The target is a short-chain dehydrogenase from Pseudomonas.

Target sequence: MSSHISMTHNEHSIPVLLVSSEAPLDVLHSSAASRFLAVTQMMESLASLDISSAKGADVQQLAHAAAMLLRDGCDVMDVLGRQIRLRV

Starting nanobody, numbered sequentially along the chain: QVQLVESGGGLVQAGGSLRLSCAASGFTFPIIVMAWFRRAPGKEREFVAAIVDLGDITFYTDSVKGRFTISRDHAKNTVSLQMNSLRPEDTAVYYCATAGAGSRRPYWGQGTRVTVSA

Folding the sequences together gives this model.
Amino acid sequence: MSSHISMTHNEHSIPVLLVSSEAPLDVLHSSAASRFLAVTQMMESLASLDISSAKGADVQQLAHAAAMLLRDGCDVMDVLGRQIRLRV
Amino acid sequence: QVQLVESGGGLVQAGGSLRLSCAASGFTFPIIVMAWFRRAPGKEREFVAAIVDLGDITFYTDSVKGRFTISRDHAKNTVSLQMNSLRPEDTAVYYCATAGAGSRRPYWGQGTRVTVSA
């Protein structure tokens, strides 16, 4: 069993981005939670500011940034879930 | 104490430039989105520009695209608005704004006055 698990967003099938499967459970949790929190704060801020008149090509870029953070958070959460089962 | 403090307003002739700054302090949460709004005499406050910390993604209202540039200094929690090719219709009080997670109301600065003469 590998002590490191590859994340989804690795270019050219080269495992540059890894999650330590042996990290403490609270560190795995906080690492995932911080990514979800960043996207949550971004979306809530945009919803609270009245920018409905804004125009721009950057909507797709915003969606891409959010998707990358959410995918990273999900990948870490998957490792956390596996480790919880193994340590019960 | 949450504060947004604008500076850099003034009087300028049409075609000229100004750079506005906004310093944020006292926030207990990360500031992800910062924005500029403006209020012209007799009009409602309108959106001008916003910047999102995630990749410095920017949004502009159509009337300022290509003339105004929003930027951010993450180390100082400041946002700037470089205003070029100013027109008399850009005359307004400019406000810095942000919103936090869970907040239903934006935080506003006191505003800085910009006057563009013909």
């Amino acid at each position: 069993m590998s002590s490191h698990i590859s994340m989804t967003h690795n270019e050219h099938s080269i495992p540059v981005l890894l999650v330590s499967s042996e990290a403490p459970l609270d560190v795995l949790h906080s690492s995932a939670a911080s990514r979800f929190l960043a996207v949550t704060q971004m979306m809530e801020s945009l919803a609270s500011l009245d920018i409905s008149s804004a125009k721009g090509a950057d909507v797709q870029q915003l969606a891409h940034a959010a998707a990358m953070l959410l995918r990273d958070g999900c990948d870490v959460m998957d490792v956390l879930g596996r480790q919880i089962r193994l340590r019960v | 104490q949450v504060q947004l403090v604008e500076s850099g307003g003034g009087l300028v002739q049409a075609g000229g430039s100004l750079r506005l700054s906004c310093a944020a302090s006292g926030f207990t949460f990360p500031i992800i989105v910062m924005a500029w709004f403006r209020r012209a005499p007799g009009k409602e406050r309108e959106f001008v520009a916003a910047i999102v910390d995630l990749g410095d993604i920017t949004f502009y209202t159509d009337s300022v695209k290509g003339r105004f540039t929003i930027s951010r200094d993450h180390a100082k929690n400041t946002v700037s608005l470089q205003m070029n090719s100013l027109r008399p219709e850009d005359t307004a009080v400019y406000y810095c704004a942000t919103a936090g997670a869970g907040s239903r109301r934006p935080y506003w600065g006191q505003g800085t006055r910009v006057t563009v003469s013909a």

Every structure and every effect on binding described here is a computational prediction rather than a measurement.

Step 1 applies P30L/F59Y to the starting nanobody, the initial baseline. P30 in CDR1 grazes target Q41, and F59 in CDR2 rests against target A54. The pair is expected to reduce affinity and is discarded. The variant cannot be placed reliably on the target, and neither substitution can be singled out as the cause.

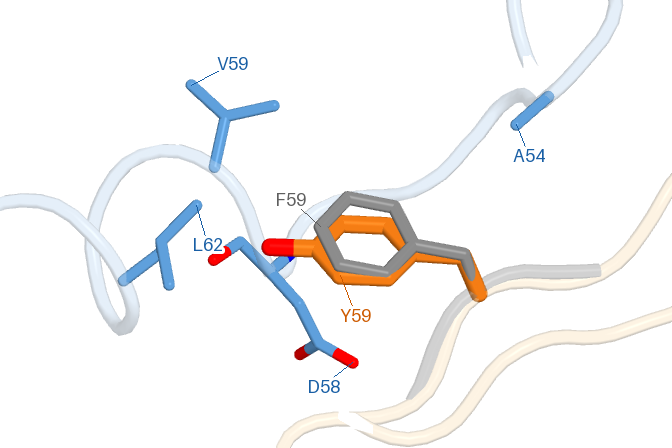
F59Y overlaid on the baseline pose near target A54, D58, V59 and L62, with the old side chain gray, the new one orange and target residues blue. Each close-up shows one of several predicted models, with close polar atoms joined by dashes; the description keeps to bonds found in a majority of the models.

Step 2, A99W, alters a CDR3 alanine that lies against target S45 and hydrogen-bonds to it through the backbone. The calculation disfavors it, so A99 stays. No dependable binding mode emerges, plausibly because a rigid indole is too large for so close an approach to the target helix.

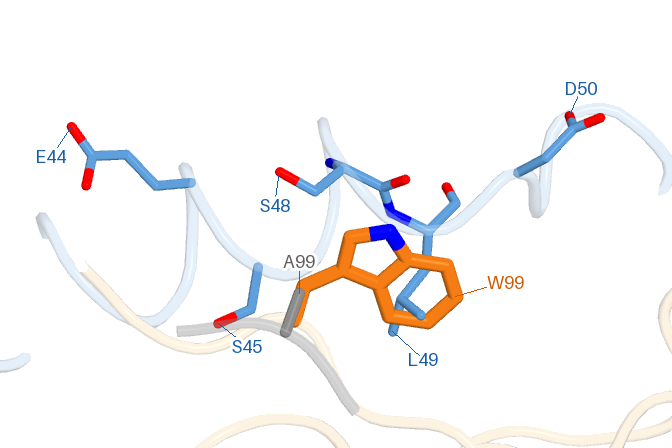
A99W overlaid on the baseline pose near target S45, S48 and L49.

In step 3, V52T changes a CDR2 residue in contact with target M42. It is expected to enhance affinity and enters the baseline. T52 still meets M42, while binder I32 gains target S45 and binder F59 gains target L46 and D58. Threonine is a polar near-match for valine in shape, so the benefit may come from a subtle resettling of the surrounding interface.

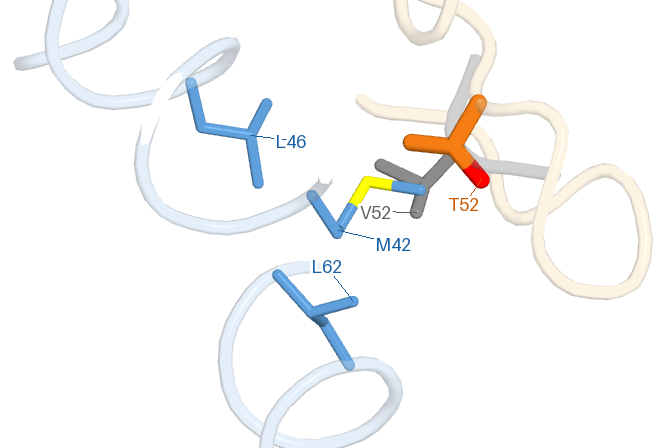
V52T with target M42, L46 and L62.

Step 4 introduces G100V in CDR3, where glycine only brushes target S45. The substitution is disfavored and dropped. The modelled complex becomes uncertain; the loop may need glycine's backbone freedom or lack room for a branched side chain.

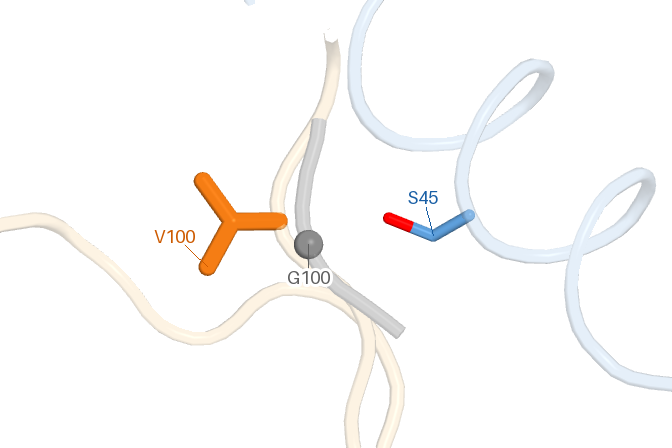
G100V beside target S45.

Step 5 combines T58Q/A101V. T58 in CDR2 has marginal contact with target D58, and A101 in CDR3 sits against target Q41. Affinity is expected to fall, and the baseline is retained. Without a reliable pose, there are no contacts to show which substitution is responsible.

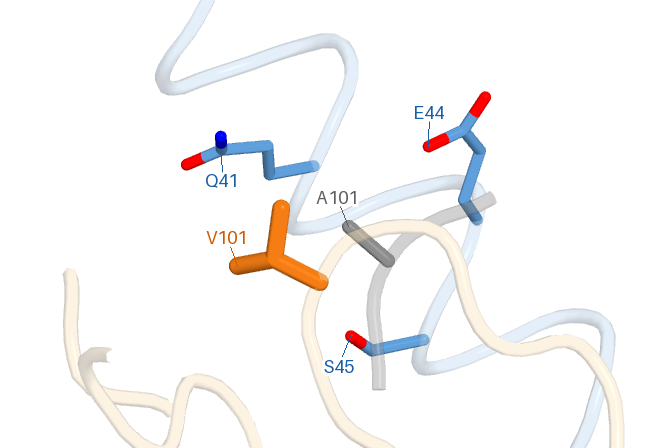
A101V with target Q41, E44 and S45.

Step 6 tests I32N/F59Y. I32 in CDR1 touches target Q41, M42 and S45, while binder F59 now lies among target L46, I51, A54, D58, V59 and L62. The calculation strongly disfavors the pair, and neither is kept. The variant has no well-defined placement. Burying a tyrosine hydroxyl in a largely nonpolar patch could be costly, but this step does not separate that from the loss of isoleucine.

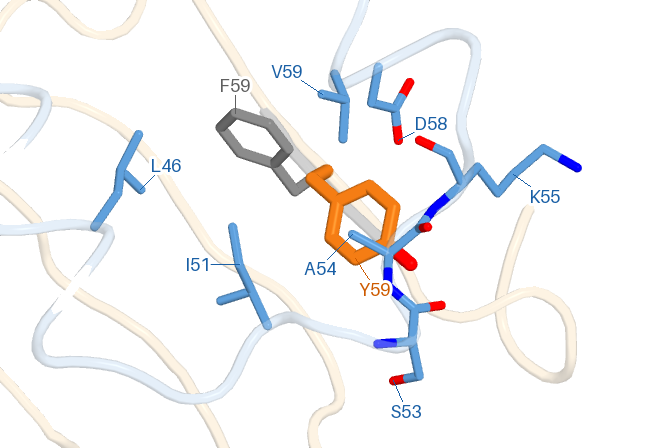
F59Y overlaid on the baseline pose near target L46, I51, A54, D58 and V59.

Step 7, I32N/G55F, again replaces the isoleucine on target Q41, M42 and S45, along with a CDR2 glycine that has no steady target partner. This combination is expected to enhance affinity, and both substitutions are carried forward. N32 retains only Q41, F55 reaches target A65, and binder T52 gains target L46. The added aromatic surface may outweigh the contacts lost at position 32, although neither substitution is tested alone. That N32 can be accommodated also casts suspicion on F59Y in step 6.

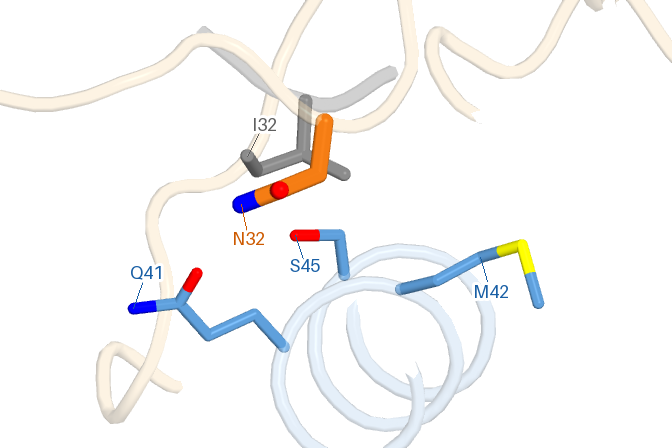
I32N with target Q41, M42 and S45.

In step 8, A101T enlarges the binder alanine next to target Q41. Predicted affinity is essentially unchanged, and A101 remains. Threonine keeps the same contact, which suggests that the site has room for a small branched residue but gains nothing from it.

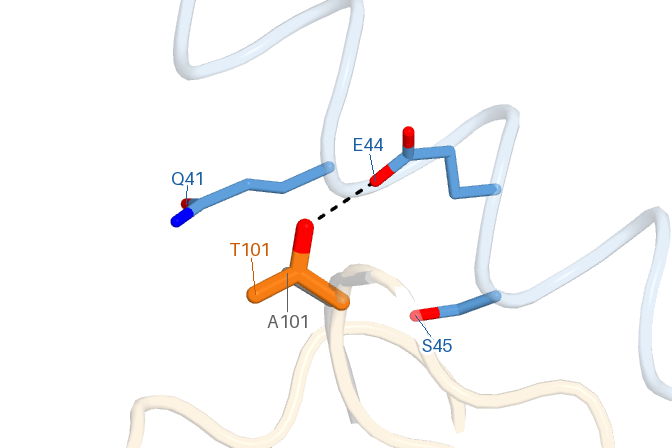
A101T with target Q41, E44 and S45.

Step 9 makes A99K/A101S in CDR3. A99 contacts target S45 and L49, with its backbone bonded to S45, and A101 contacts target Q41. The calculation is indifferent to the pair, which is not adopted. K99 lies along target S45 and S48, and S101 stays on Q41. Binder N32 gains contact and a hydrogen bond with S45, and binder P106 reaches S48, but the backbone bonds from position 99 to S45 and from binder G102 to target E44 disappear. Gains and losses may cancel, with flexible lysine perhaps fitting where tryptophan does not.

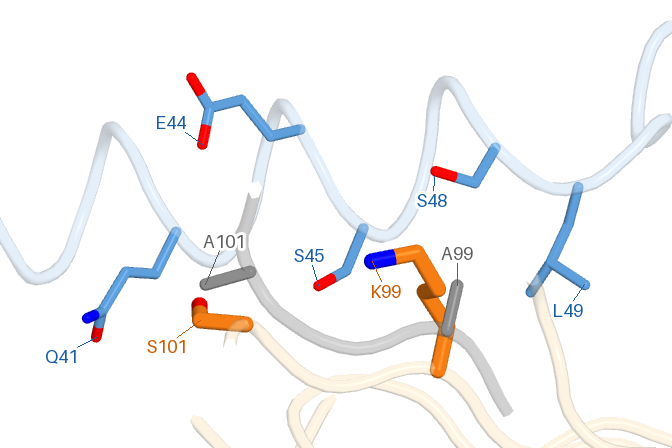
A99K/A101S with target Q41, E44, S45, S48 and L49.

Step 10, N32S, shortens the CDR1 residue resting on target Q41. No appreciable change in affinity is expected, so N32 is kept. Serine touches target Q41 and M42, while binder T52 loses target L46. Either small polar residue appears adequate here.

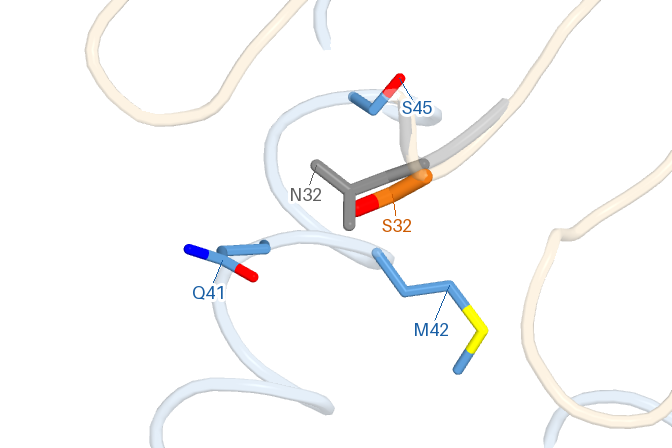
N32S with target Q41, M42 and S45.

Step 11 places A97L at the base of CDR3, where alanine scarcely reaches target L49. A large reduction in affinity is expected, and the substitution is rejected. No trustworthy pose is obtained. Leucine may crowd L49 or disturb the nanobody's own packing beneath the loop.

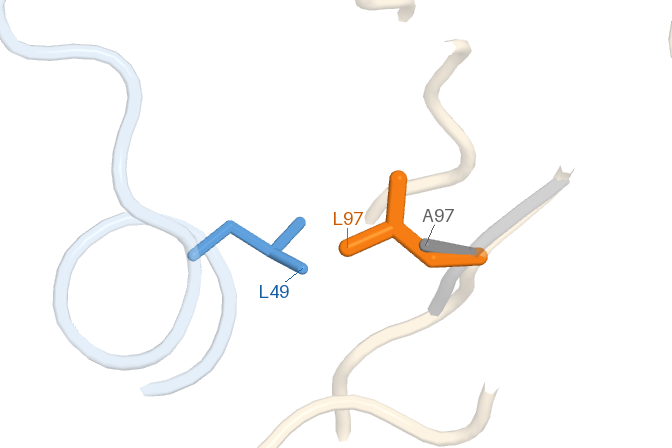
A97L overlaid on the baseline pose beside target L49.

Step 12 examines A101S alone, at the binder alanine contacting target Q41. It is neither favored nor disfavored, and the baseline stands. Serine keeps Q41 and adds a hydrogen bond to target E44, while binder D62 loses contact with target K55. The new bond may do little more than replace bonds to water.

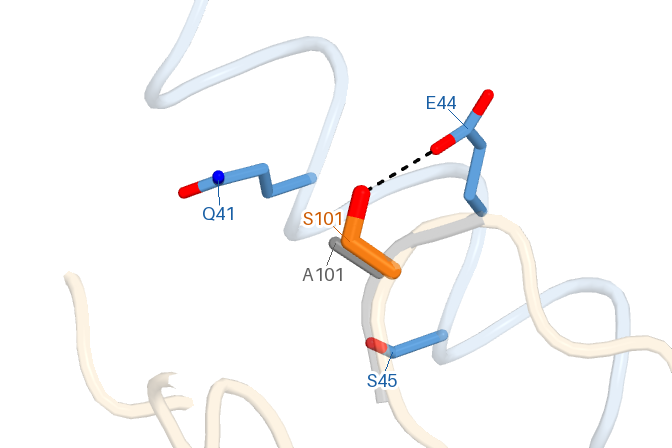
A101S with target Q41, E44 and S45.

In step 13, F59R replaces the CDR2 ring lying against target L46, A54, D58 and L62. The calculation disfavors it heavily, and F59 is retained. The variant finds no convincing position on the target. Although D58 offers an opposite charge, burying arginine among the nonpolar neighbors probably costs more than a salt bridge could repay.

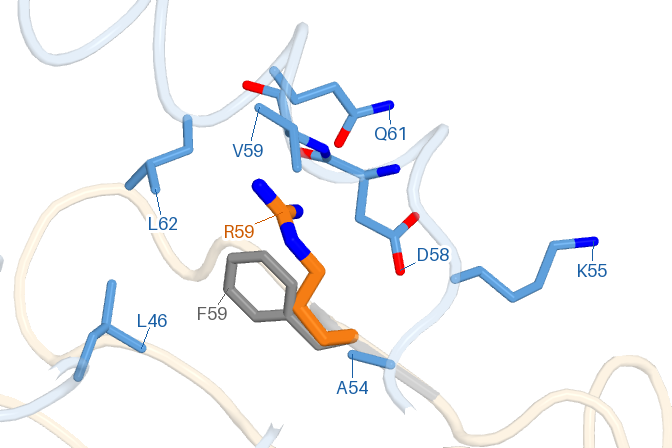
F59R overlaid on the baseline pose near target L46, A54, D58 and L62.

Step 14, F59L, replaces the same ring on target L46, A54, D58 and L62. It is expected to enhance affinity greatly and joins the baseline. L59 contacts target A54, D58 and V59. Binder framework residue T61 gains a hydrogen bond to the backbone of target S53, while binder I57 loses target Q61. The smaller, still hydrophobic side chain may let the adjoining framework settle closer to the target loop.

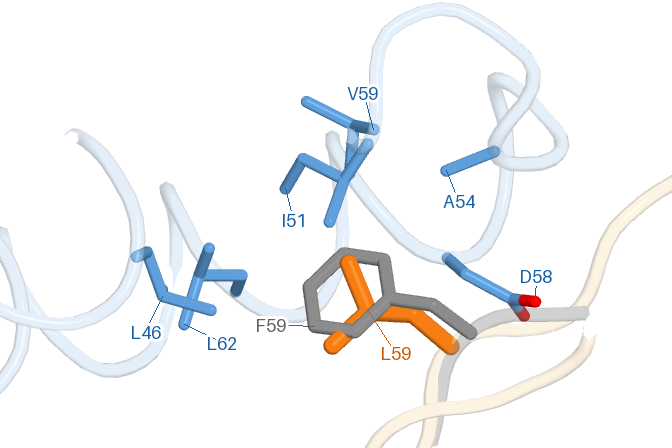
F59L with target L46, A54, D58, V59 and L62.

Step 15 introduces S103R at a CDR3 position with no persistent target contact. The calculation treats it as neutral, and it is not carried forward. Arginine finds no steady partner either, consistent with a position outside the interface.

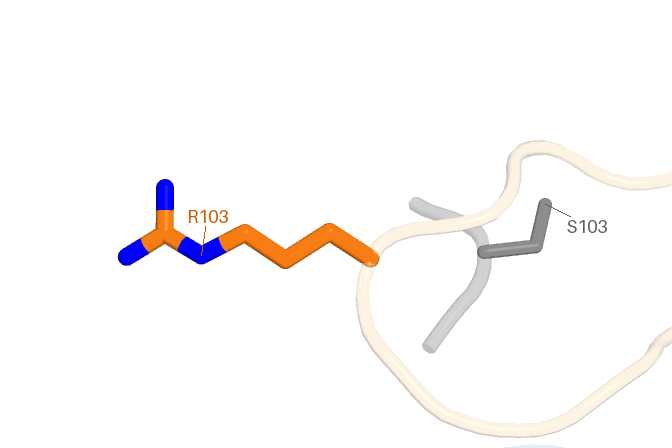
S103R, with no target residue near enough to be drawn.

Step 16, V33K, changes a CDR1 valine nestled against target S45, L46 and L49. Affinity is expected to drop sharply, so valine stays. The complex is no longer modelled with confidence, probably because a long, charged side chain suits neither the space nor the two leucines.

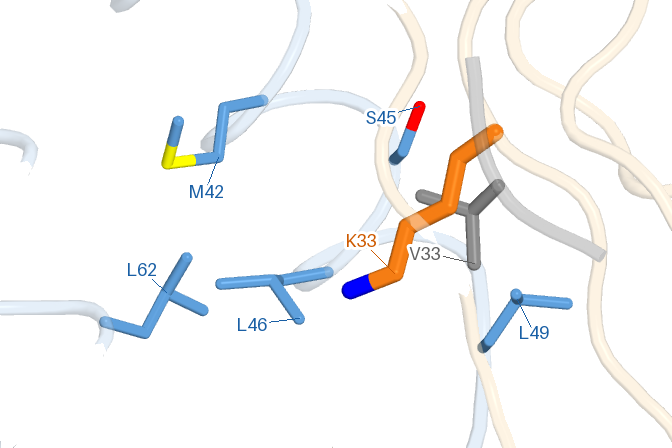
V33K with target M42, S45, L46, L49 and L62.

Step 17 applies L59Y/P106N. Binder L59 contacts target A54, D58 and V59, and P106 in CDR3 leans on target L49. The pair is strongly disfavored and is set aside. Y59 recovers phenylalanine's contacts with target L46, A54, D58 and L62, binder I57 regains target Q61, and N106 exchanges L49 for hydrogen bonds to target S48. However, the framework loses the contact of F37 with target D50 and the hydrogen bonds from Y60 to target D58 and from T61 to target S53. The returning ring may undo the fit that leucine allows, though the loss of proline could also contribute.

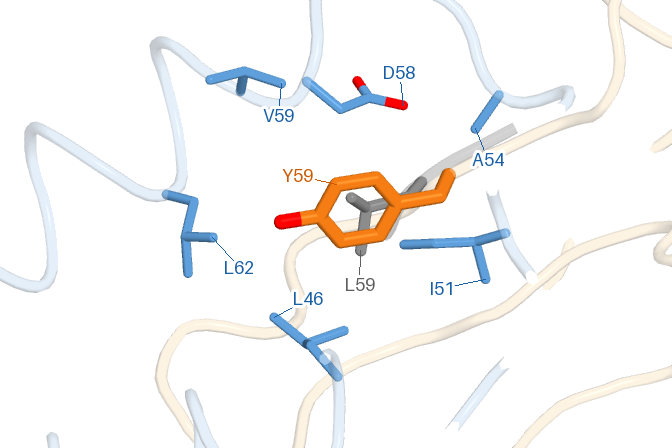
L59Y with target L46, A54, D58, V59 and L62.

The best design overall carries I32N/V52T/G55F/F59L. Its expected affinity is far higher than that of the starting nanobody, and its interface is predicted with moderate confidence.

Final sequence: QVQLVESGGGLVQAGGSLRLSCAASGFTFPINVMAWFRRAPGKEREFVAAITDLFDITLYTDSVKGRFTISRDHAKNTVSLQMNSLRPEDTAVYYCATAGAGSRRPYWGQGTRVTVSA

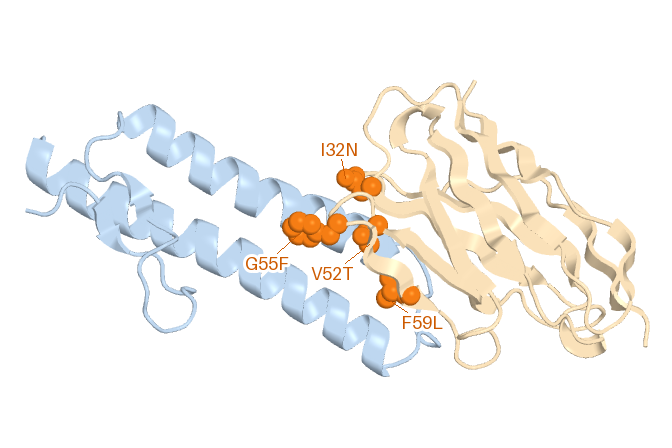
The final complex, with the target pale blue, the binder pale orange and the side chains that differ from the start as orange spheres.

Against this target, the predictions favor compact, uncharged side chains over the hydrophobic helical surface and its adjoining loop. Binder V33 covers target L46 and L49, T52 meets target M42 and L46, and L59 fits against target A54, D58 and V59, where leucine is much preferred to phenylalanine. Larger hydrophobic residues extend the interface: binder L54, F55 and I57 together cover target A38, M42, L62, A65 and L69, while framework F37 and F47 cover the target loop from L49 to A54. Polar contacts complete it, with binder Y60 and T61 hydrogen-bonding to target K55, D58 and S53, and binder D62 and K65 forming salt bridges with target K55 and D58, respectively. In CDR3, A99 and A101 bond to target S45 through their backbones, and P106 rests on target L49.

Small polar residues appear acceptable at binder positions 32 and 101, as does lysine at 99, but extra hydrogen bonds do not by themselves bring a predicted gain. The calculation argues against positive charge at 33 or 59, leucine at 97, tryptophan at 99 and valine in place of G100. Every variant with tyrosine at 59 is also disfavored, although each carries a second substitution.